User: The target is a lipocalin-like domain-containing protein from Soonwooa: MKTLLLAFGLLTLFNCNASKTNADDSKKHDSQLIGKWSMAFDNASITRSRTITREADGKFVADNATRIQGRAQRYQTSGTWWTDNGFYYEANIQSGDTIKYKYKVDNVSKLSFEKESSTEEDYKYFEVRQ
The starting antibody Fv, numbered sequentially along each chain, is: VH: QVQLQETGGGLVQPGGSMKISCVTSGFTFSDYAMSWVRQSPGKGLEWVAEIQIKRYSYTTYYAPSVKGRFTVSRDDSQNMVYLQMNNLRAEDTGIYYCAQLNYESDALTYWGQGTTVTVSS VL: DIVLTQTPLTLPVSPGQRATISCRASQSSNPNIIIEINWYQQKPGQPPKLLVHATSKLQSGVPARFSGSGSGTDFTLTIHPVEPEDFATYYCQQSLQVPQTFGGGTKLEIK

A model of the two together, with the target as the first chain:
């Protein structure tokens, strides 16, 4: 089953408490994921790239770029990230969505992510340390 | 070394039709999206149309002012881009440039010298 | 549509000095969309020439005295030092949203 990834991020005016960007102190942050990381995905009709900076306090900011039908879009996302029992979580403040991926630290410069159960195109991807 | 040259402009009456062409050389034409941009003393620079590469199924985009009246097309074997203009209006008068889009930014990297289209009774 | 407003309309400067041209973009209905600005130079009887794209990337062959910067809705082109061949009209453009749009131009004139 080949599924074309639609990279239209949910760009919403989320009524979040902007002052609540701090991570929950009960959440853990695998220090190996801290820093600036990049990923890219490319198929016949869609390209997607992302540069994410993860902070030790559980905040992240990401620059996203997509190209769909030849038209580029750029947008910034932000929110919180945490890890729990081999899973990586990312809560996007703009969309209100939380993603969950199984993750593996391949080495100091490479991370692997896999979605648990998904019909989506990008159920596996890599991040490379910048 | 990159060259773009527009041809086919001239005088046309309102309601008439005209097709202008752009021949290119010095780059791999099929790798680049192409745009038409026009310029007039009253309206300055106005983006008109864009045609994408084969990878993106040759998808086209148009400015609202010309949508439904103008058709952009390309021939990758001849390194040509075309603009068919129908139901022309006085406000379509101007210099028409073809231009090559930058892959990353969609900026207009190289421009031709332009061809003048005059719509007048 | 994103409207680009350039200021000033006319900028008198002397050769050797700094010129700063502003381009302000209208707000997108989605505040997370990133606007990028391209800059072109046009001399009478010639097509526009790309100077800067993606806000700050200098086009190949363009002298280093040209630079672009900005973010959000406020963008600038800086020329330092201004050379005699730089007297021309300068346009900003946003290319990431359809329809692509241009600013009204800034004429750089000898003071």
């Amino acid at each position: 089953m080949k599924t074309l990834l639609l990279a239209f991020g949910l760009l919403t005016l989320f009524n979040c408490n902007a002052s609540k960007t701090n991570a929950d102190d009960s959440k853990k942050h695998d220090s190996q994921l801290i820093g600036k990381w990049s990923m890219a995905f490319d198929n016949a009709s869609i390209t997607r790239s992302r540069t994410i900076t993860r902070e030790a306090d559980g905040k992240f900011v990401a620059d996203n770029a997509t190209r769909i039908q030849g038209r580029a879009q750029r947008y910034q996302t932000s929110g919180t990230w945490w890890t729990d029992n081999g899973f990586y979580y990312e809560a996007n403040i703009q969309s209100g969505d939380t993603i969950k991926y199984k993750y593996k630290v391949d080495n100091v410069s490479k991370l692997s992510f896999e979605k648990e159960s998904s019909t989506e195109e990008d159920y596996k991807y890599f991040e490379v340390r910048q | 070394q990159v060259q773009l040259q527009e041809t086919g402009g001239g005088l046309v009456q309102p309601g008439g039709s005209m097709k202008i062409s752009c021949v290119t050389s010095g780059f791999t034409f099929s790798d680049y999206a192409m745009s038409w941009v026009r310029q007039s003393p009253g309206k300055g620079l106005e983006w008109v149309a864009e045609i994408q590469i084969k990878r993106y199924s040759y998808t086209t985009y148009y400015a609202p002012s010309v949508k439904g009246r103008f058709t952009v097309s390309r021939d990758d074997s001849q390194n040509m881009v075309y603009l068919q203009m129908n139901n022309l209006r006085a406000e379509d008068t101007g210099i028409y440039y073809c231009a090559q889009l930058n892959y990353e930014s969609d900026a207009l990297t190289y421009w031709g010298q332009g061809t003048t289209v005059t719509v007048s009774s | 549509d994103i409207v680009l407003t350039q200021t000033p309309l006319t900028l008198p400067v002397s050769p050797g000095q700094r010129a700063t041209i502003s381009c302000r973009a209208s707000q997108s209905s989605n505040p997370n969309i990133i606007i990028e600005i391209n800059w072109y130079q046009q001399k009478p009887g010639q097509p526009p020439k790309l100077l800067v794209h993606a806000t700050s990337k200098l086009q190949s062959g363009v002298p280093a005295r040209f630079s672009g910067s900005g973010s959000g809705t406020d963008f600038t082109l800086t020329i330092h030092p201004v050379e005699p061949e730089d007297f021309a009209t300068y346009y900003c453009q946003q290319s990431l949203q359809v329809p692509q749009t241009f600013g009204g131009g800034t004429k750089l004139e000898i003071k």

Expert: The structures and binding effects described here are plausible, but they are computed predictions, not measurements.

User: With that Fv as the template, does light I34Q + S95D attach to the target better?

Expert: No, it is predicted to attach far less well, so the template stays. Light Ile34, in CDR-L1, pairs backbones with target Arg74 and rests against Arg74, Tyr75 and Gln76. Light Ser95, in CDR-L3, hydrogen-bonds through its backbone to target Arg71. The variant cannot be placed reliably, and neither mutation can be blamed alone.

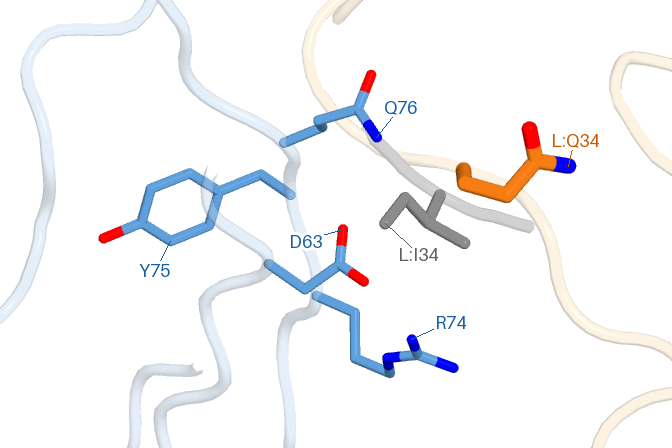
Light I34Q overlaid on the template's pose, with the old side chain gray, the new one orange and target Asp63, Arg74, Tyr75 and Gln76 blue. In every panel, a dashed line is a polar contact in that particular model; the text follows the consensus of the predictions, so the two can differ.

User: Were the binder to carry heavy R55N + D106Y, how would it fare?

Expert: Likely worse than the template, so both mutations are dropped. Heavy Arg55, in CDR-H2, forms a salt bridge with target Asp42 and bonds to the Asn43 and Ala44 backbone. Heavy Asp106, in CDR-H3, pairs with target Arg67 and Arg71. The new arrangement is uncertain, but removing complementary charges could explain the decline.

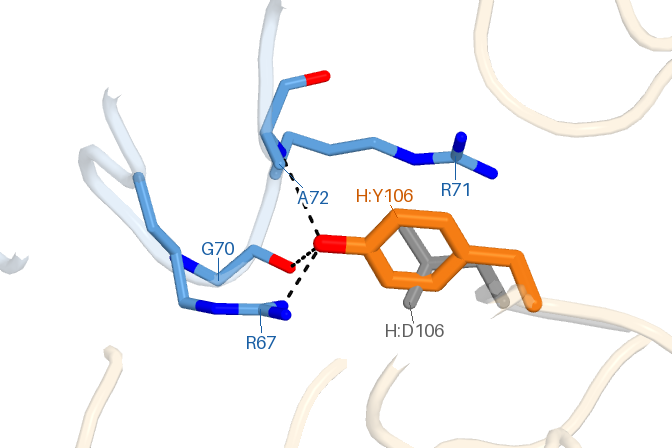
Heavy D106Y with target Arg67, Gly70, Arg71 and Ala72.

User: Sort light L96V + V98A: stronger binder, weaker binder or no change?

Expert: Essentially no predicted change, and the template stays. In CDR-L3, light Leu96 and Val98 lie against target Arg74 and Arg71 respectively, while their smaller replacements only graze Ala72 and Arg71. Target Arg71 also loses its bonds to heavy Glu50, heavy Asp106 and light Ser95, while light Ile33 gains contact with target Gln73. The contacts don't explain why these losses cost so little.

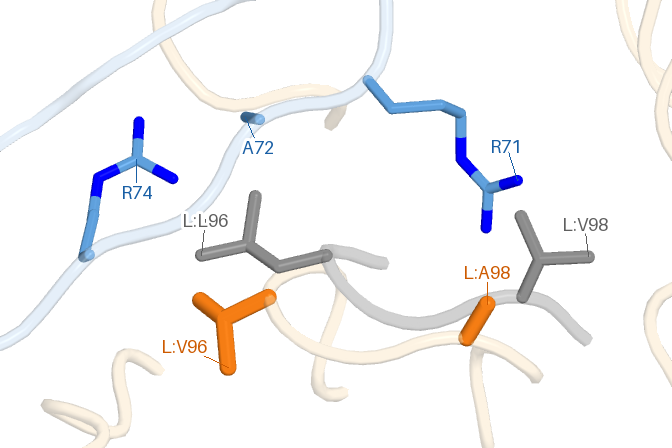
Light L96V + V98A with target Arg71, Ala72 and Arg74.

User: How does heavy Y103R + light L96P affect the favourability of binding?

Expert: It is about unaffected in the predictions, so neither is kept. Heavy 103, in CDR-H3, bonds to target Arg67 through its backbone, which arginine does too. Light Pro96 meets target Ala72 instead of Arg74. Light Ile33 gains target Gln73, and light Ser95 loses its bond to target Arg71.

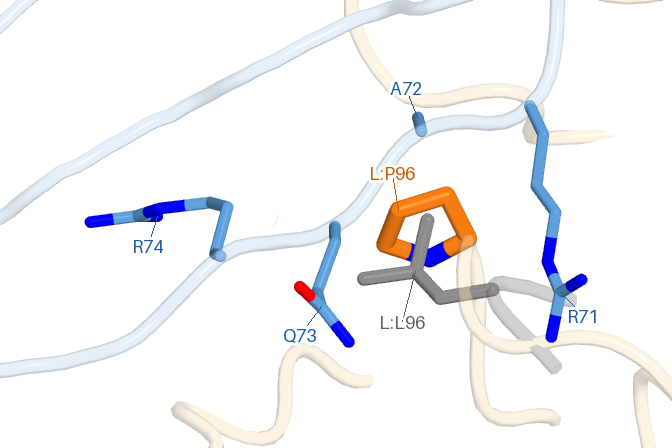
Light L96P with target Arg71, Ala72, Gln73 and Arg74.

User: Claim: light L96M binds better than the template. Agree or disagree?

Expert: Disagree; it is modelled as about equal and is not adopted. Methionine preserves leucine's contact with target Arg74 and adds Ala72, while light Ile33 again reaches target Gln73. Extra contact need not improve a design.

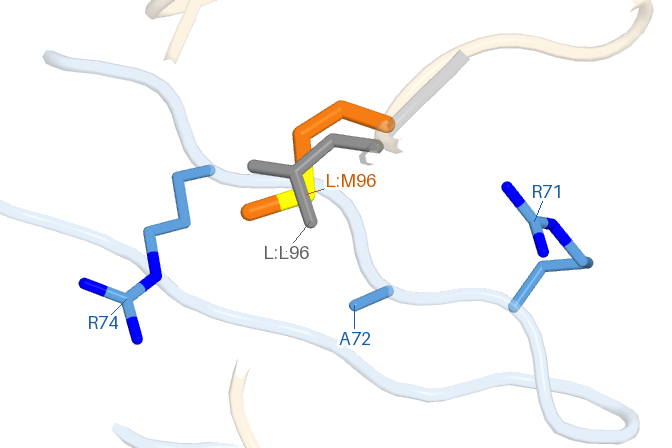
Light L96M with target Arg71, Ala72 and Arg74.

User: How's binding affected by light I34V + V98D?

Expert: Negatively, by prediction, so the template stands. Light Val34 holds the backbone pairing with target Arg74 but no longer reaches Gln76. Light Asp98 adds a salt bridge to target Arg71, which loses its bonds to heavy Asp106 and light Ser95. The new acid may compete for an arginine that already has partners, though this variant cannot separate the mutations.

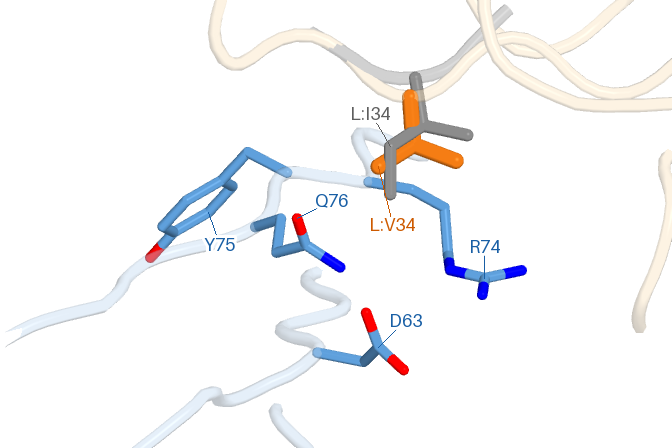
Light I34V with target Asp63, Arg74, Tyr75 and Gln76.

User: After light P31L + I34V, does the binder attach better?

Expert: No, it is expected to attach about as before, and neither is kept. Light 31, in CDR-L1, has no consistent target contact as proline or leucine. Light Val34 again gives up target Gln76, while light Asn32 gains a hydrogen bond to that residue's backbone and light Ile33 meets target Gln73. Valine seems tolerable here, making V98D the likelier liability in the previous variant.

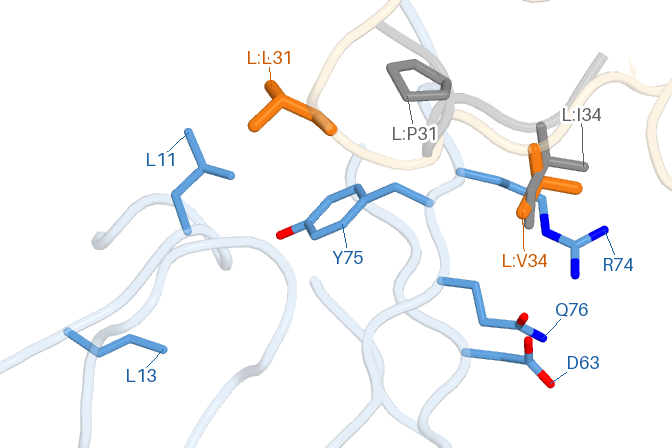
Light P31L + I34V with target Leu11, Leu13, Arg74, Tyr75 and Gln76.

User: How would a binder carrying heavy Y103W + light P31M fare?

Expert: Likely on par with the template, which stays. Heavy Trp103 retains the backbone bond to target Arg67, and light Met31, like proline, finds no lasting partner. Neither side chain appears to contribute much in this setting.

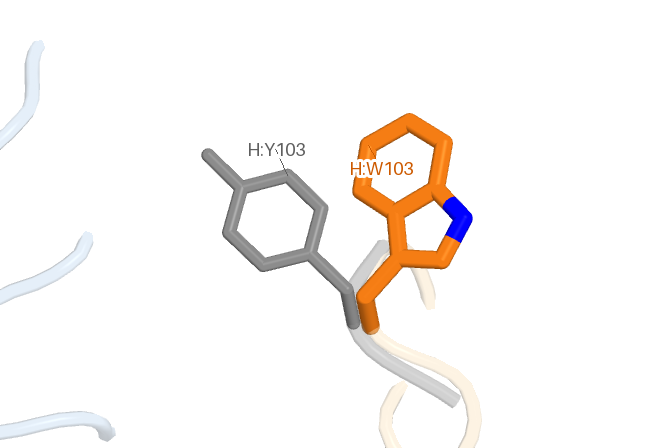
Heavy Y103W, with no target residue near enough to draw.

User: Is heavy Y103F + light N32F stronger, weaker or unchanged?

Expert: A weaker binder, as computed, so it is set aside. In the template, light Asn32 in CDR-L1 pairs backbones with target Gln76 and leans on Gln94. The variant has no dependable placement. Since heavy 103 keeps its backbone bond through larger changes, suspicion falls on putting phenylalanine among light 32's polar neighbours, although that mutation is not isolated.

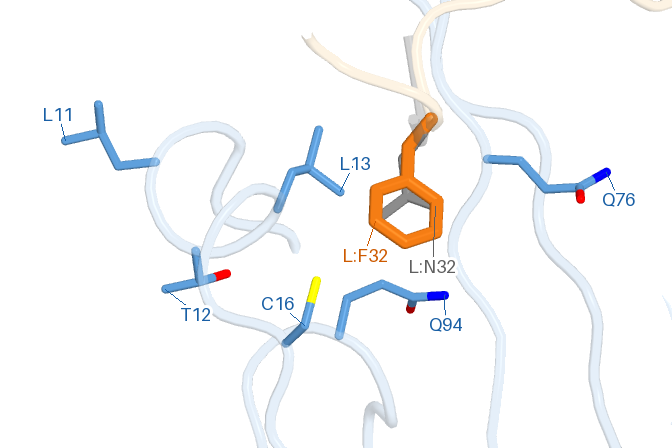
Light N32F with target Leu11, Leu13, Gln76 and Gln94.

User: What happens to the favourability of binding with light I34M + L96F?

Expert: It is predicted to go down sharply, and both are dropped. Light Ile34 and Leu96 both touch target Arg74 in the template, but where their replacements sit is unclear. Losing a β-branched residue might loosen the backbone pairing, or the phenyl ring might crowd the arginine.

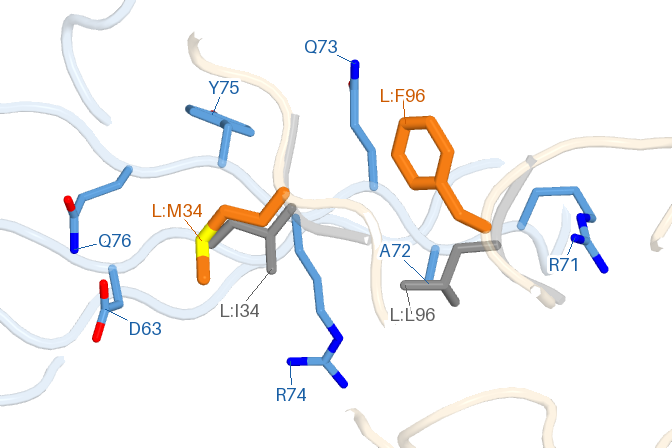
Light I34M + L96F with target Asp63 and Arg71 through Gln76.

User: Claim: heavy E50W + Y56N is the better binder. Agree or disagree?

Expert: Disagree; its predicted binding is far worse, so the template holds. In CDR-H2, heavy Glu50 forms a salt bridge with target Arg71, and heavy Tyr56 covers target Ser45, Arg67, Gln69 and Gly70. No trustworthy binding geometry emerges for the variant. The lost charge, the added bulk at 50 and the missing ring at 56 could each contribute.

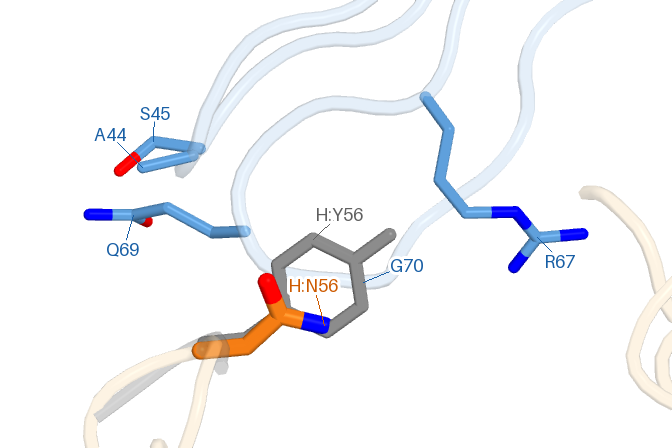
Heavy Y56N overlaid on the template's pose, with target Ser45, Arg67, Gln69 and Gly70.

User: How's binding affected by heavy Y56W + light L96M?

Expert: Positively, in the predictions, and this variant becomes the template. Heavy Trp56 keeps tyrosine's contacts and extends to target Ile46 and Ile68, although heavy Arg55 loses its bond to target Ala44. Light Met96 lies against target Arg74, as leucine does. Because L96M alone is about neutral, the gain probably comes from tryptophan's broader ring covering more of the target.

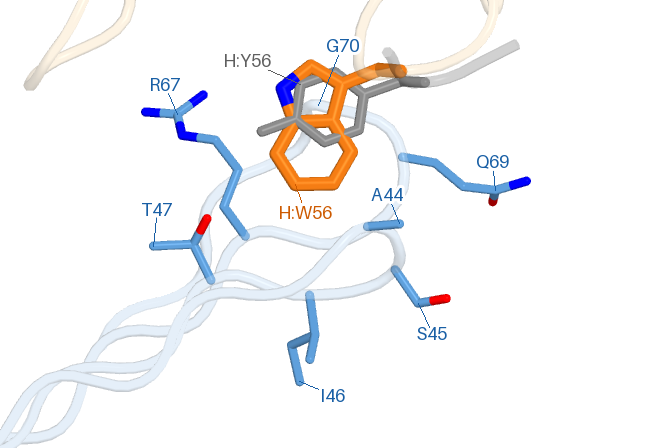
Heavy Y56W with target Ser45, Ile46, Arg67, Gln69 and Gly70.

User: Does adding light N32E + I33L make this new template attach better?

Expert: Yes, it is predicted to attach better, and both mutations join the template. Light Glu32 preserves the backbone pairing with target Gln76, rests against Tyr75 and Gln94, and hydrogen-bonds to Asn92. Its CDR-L1 neighbour, now Leu33, shifts from target Gln73 to Tyr75. Glutamate's longer polar side chain may suit these amide-bearing residues, but the credit cannot be divided.

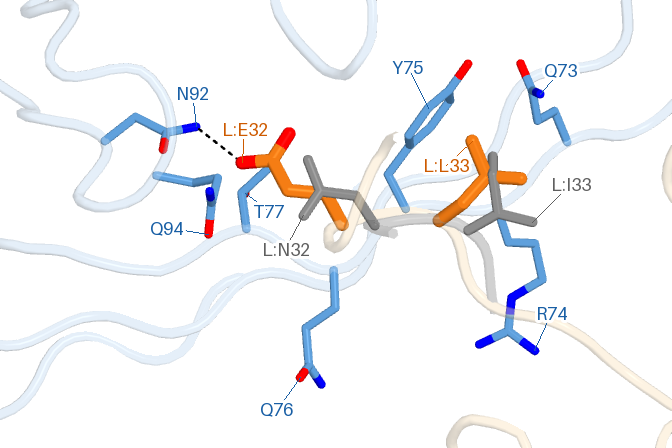
Light N32E + I33L with target Gln73, Tyr75, Gln76, Asn92 and Gln94.

User: Were it also to carry heavy L101Y, how would it fare?

Expert: Likely better than the template, so the mutation is kept. Heavy Leu101, in CDR-H3, only brushes target Arg71, and tyrosine brushes both Arg67 and Arg71. Elsewhere, heavy Tyr103 settles against target Gly70, and the light Met96 backbone bonds to target Arg71. In exchange, target Arg71 loses its packing with heavy Glu50 and its salt bridge with heavy Asp106, and target Gly70 loses its hydrogen bond with heavy Gln52. The benefit may be indirect, as these contacts don't clearly explain it.

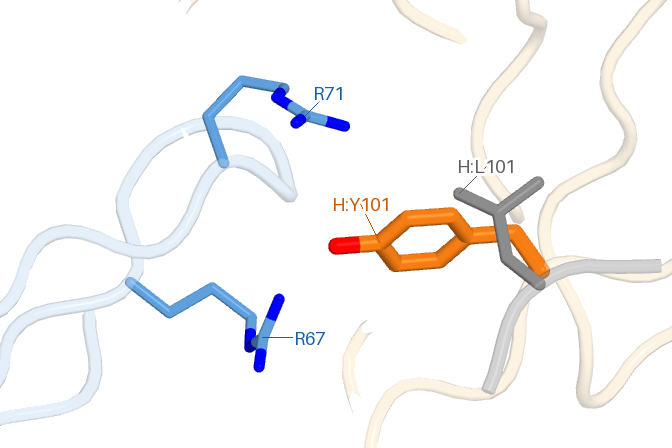
Heavy L101Y with target Arg67 and Arg71.

User: Which design is best overall?

Expert: The one carrying heavy Y56W + L101Y and light N32E + I33L + L96M. It is predicted to bind far better than the start, with moderate confidence in the modelled interface.

Its sequence is: VH: QVQLQETGGGLVQPGGSMKISCVTSGFTFSDYAMSWVRQSPGKGLEWVAEIQIKRWSYTTYYAPSVKGRFTVSRDDSQNMVYLQMNNLRAEDTGIYYCAQYNYESDALTYWGQGTTVTVSS VL: DIVLTQTPLTLPVSPGQRATISCRASQSSNPELIIEINWYQQKPGQPPKLLVHATSKLQSGVPARFSGSGSGTDFTLTIHPVEPEDFATYYCQQSMQVPQTFGGGTKLEIK

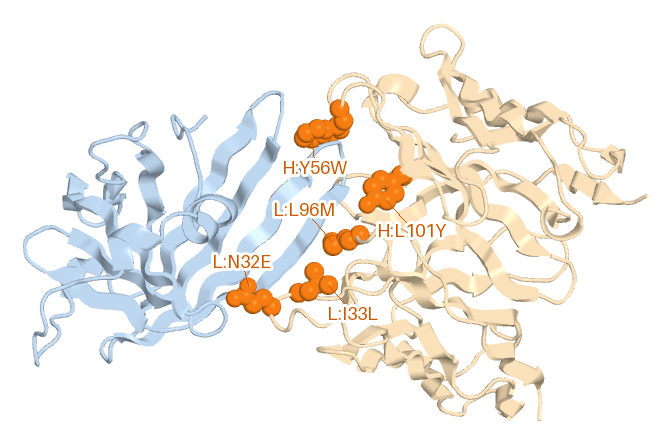
The final complex, with the target pale blue, the binder pale orange and side chains that differ from the start as orange spheres.

User: What does this target want from a binder?

Expert: The predictions favor a binder that grips the target's arginine-rich stretch from Arg67 to Gln76. In the best design, heavy Asp106, heavy Glu50 and light Glu36 supply acids for target Arg67, Arg71 and Arg74 respectively, while heavy Arg55 pairs with target Asp42.

They also favor a broad aromatic ring at heavy 56, tyrosine at heavy 101, and CDR-L1 backbone pairing with target Arg74 and Gln76. That loop fares well with β-branched isoleucine or valine at light 34, and with glutamate at 32 alongside leucine at 33. Heavy 103 and light 31 and 96 accept several side chains.

The things to avoid are inferred from paired mutations: removing the heavy chain's complementary charges, shrinking heavy 56, placing phenylalanine at light 32 or glutamine or methionine at light 34, and adding acids at light 95 or 98, where target Arg71 already has partners.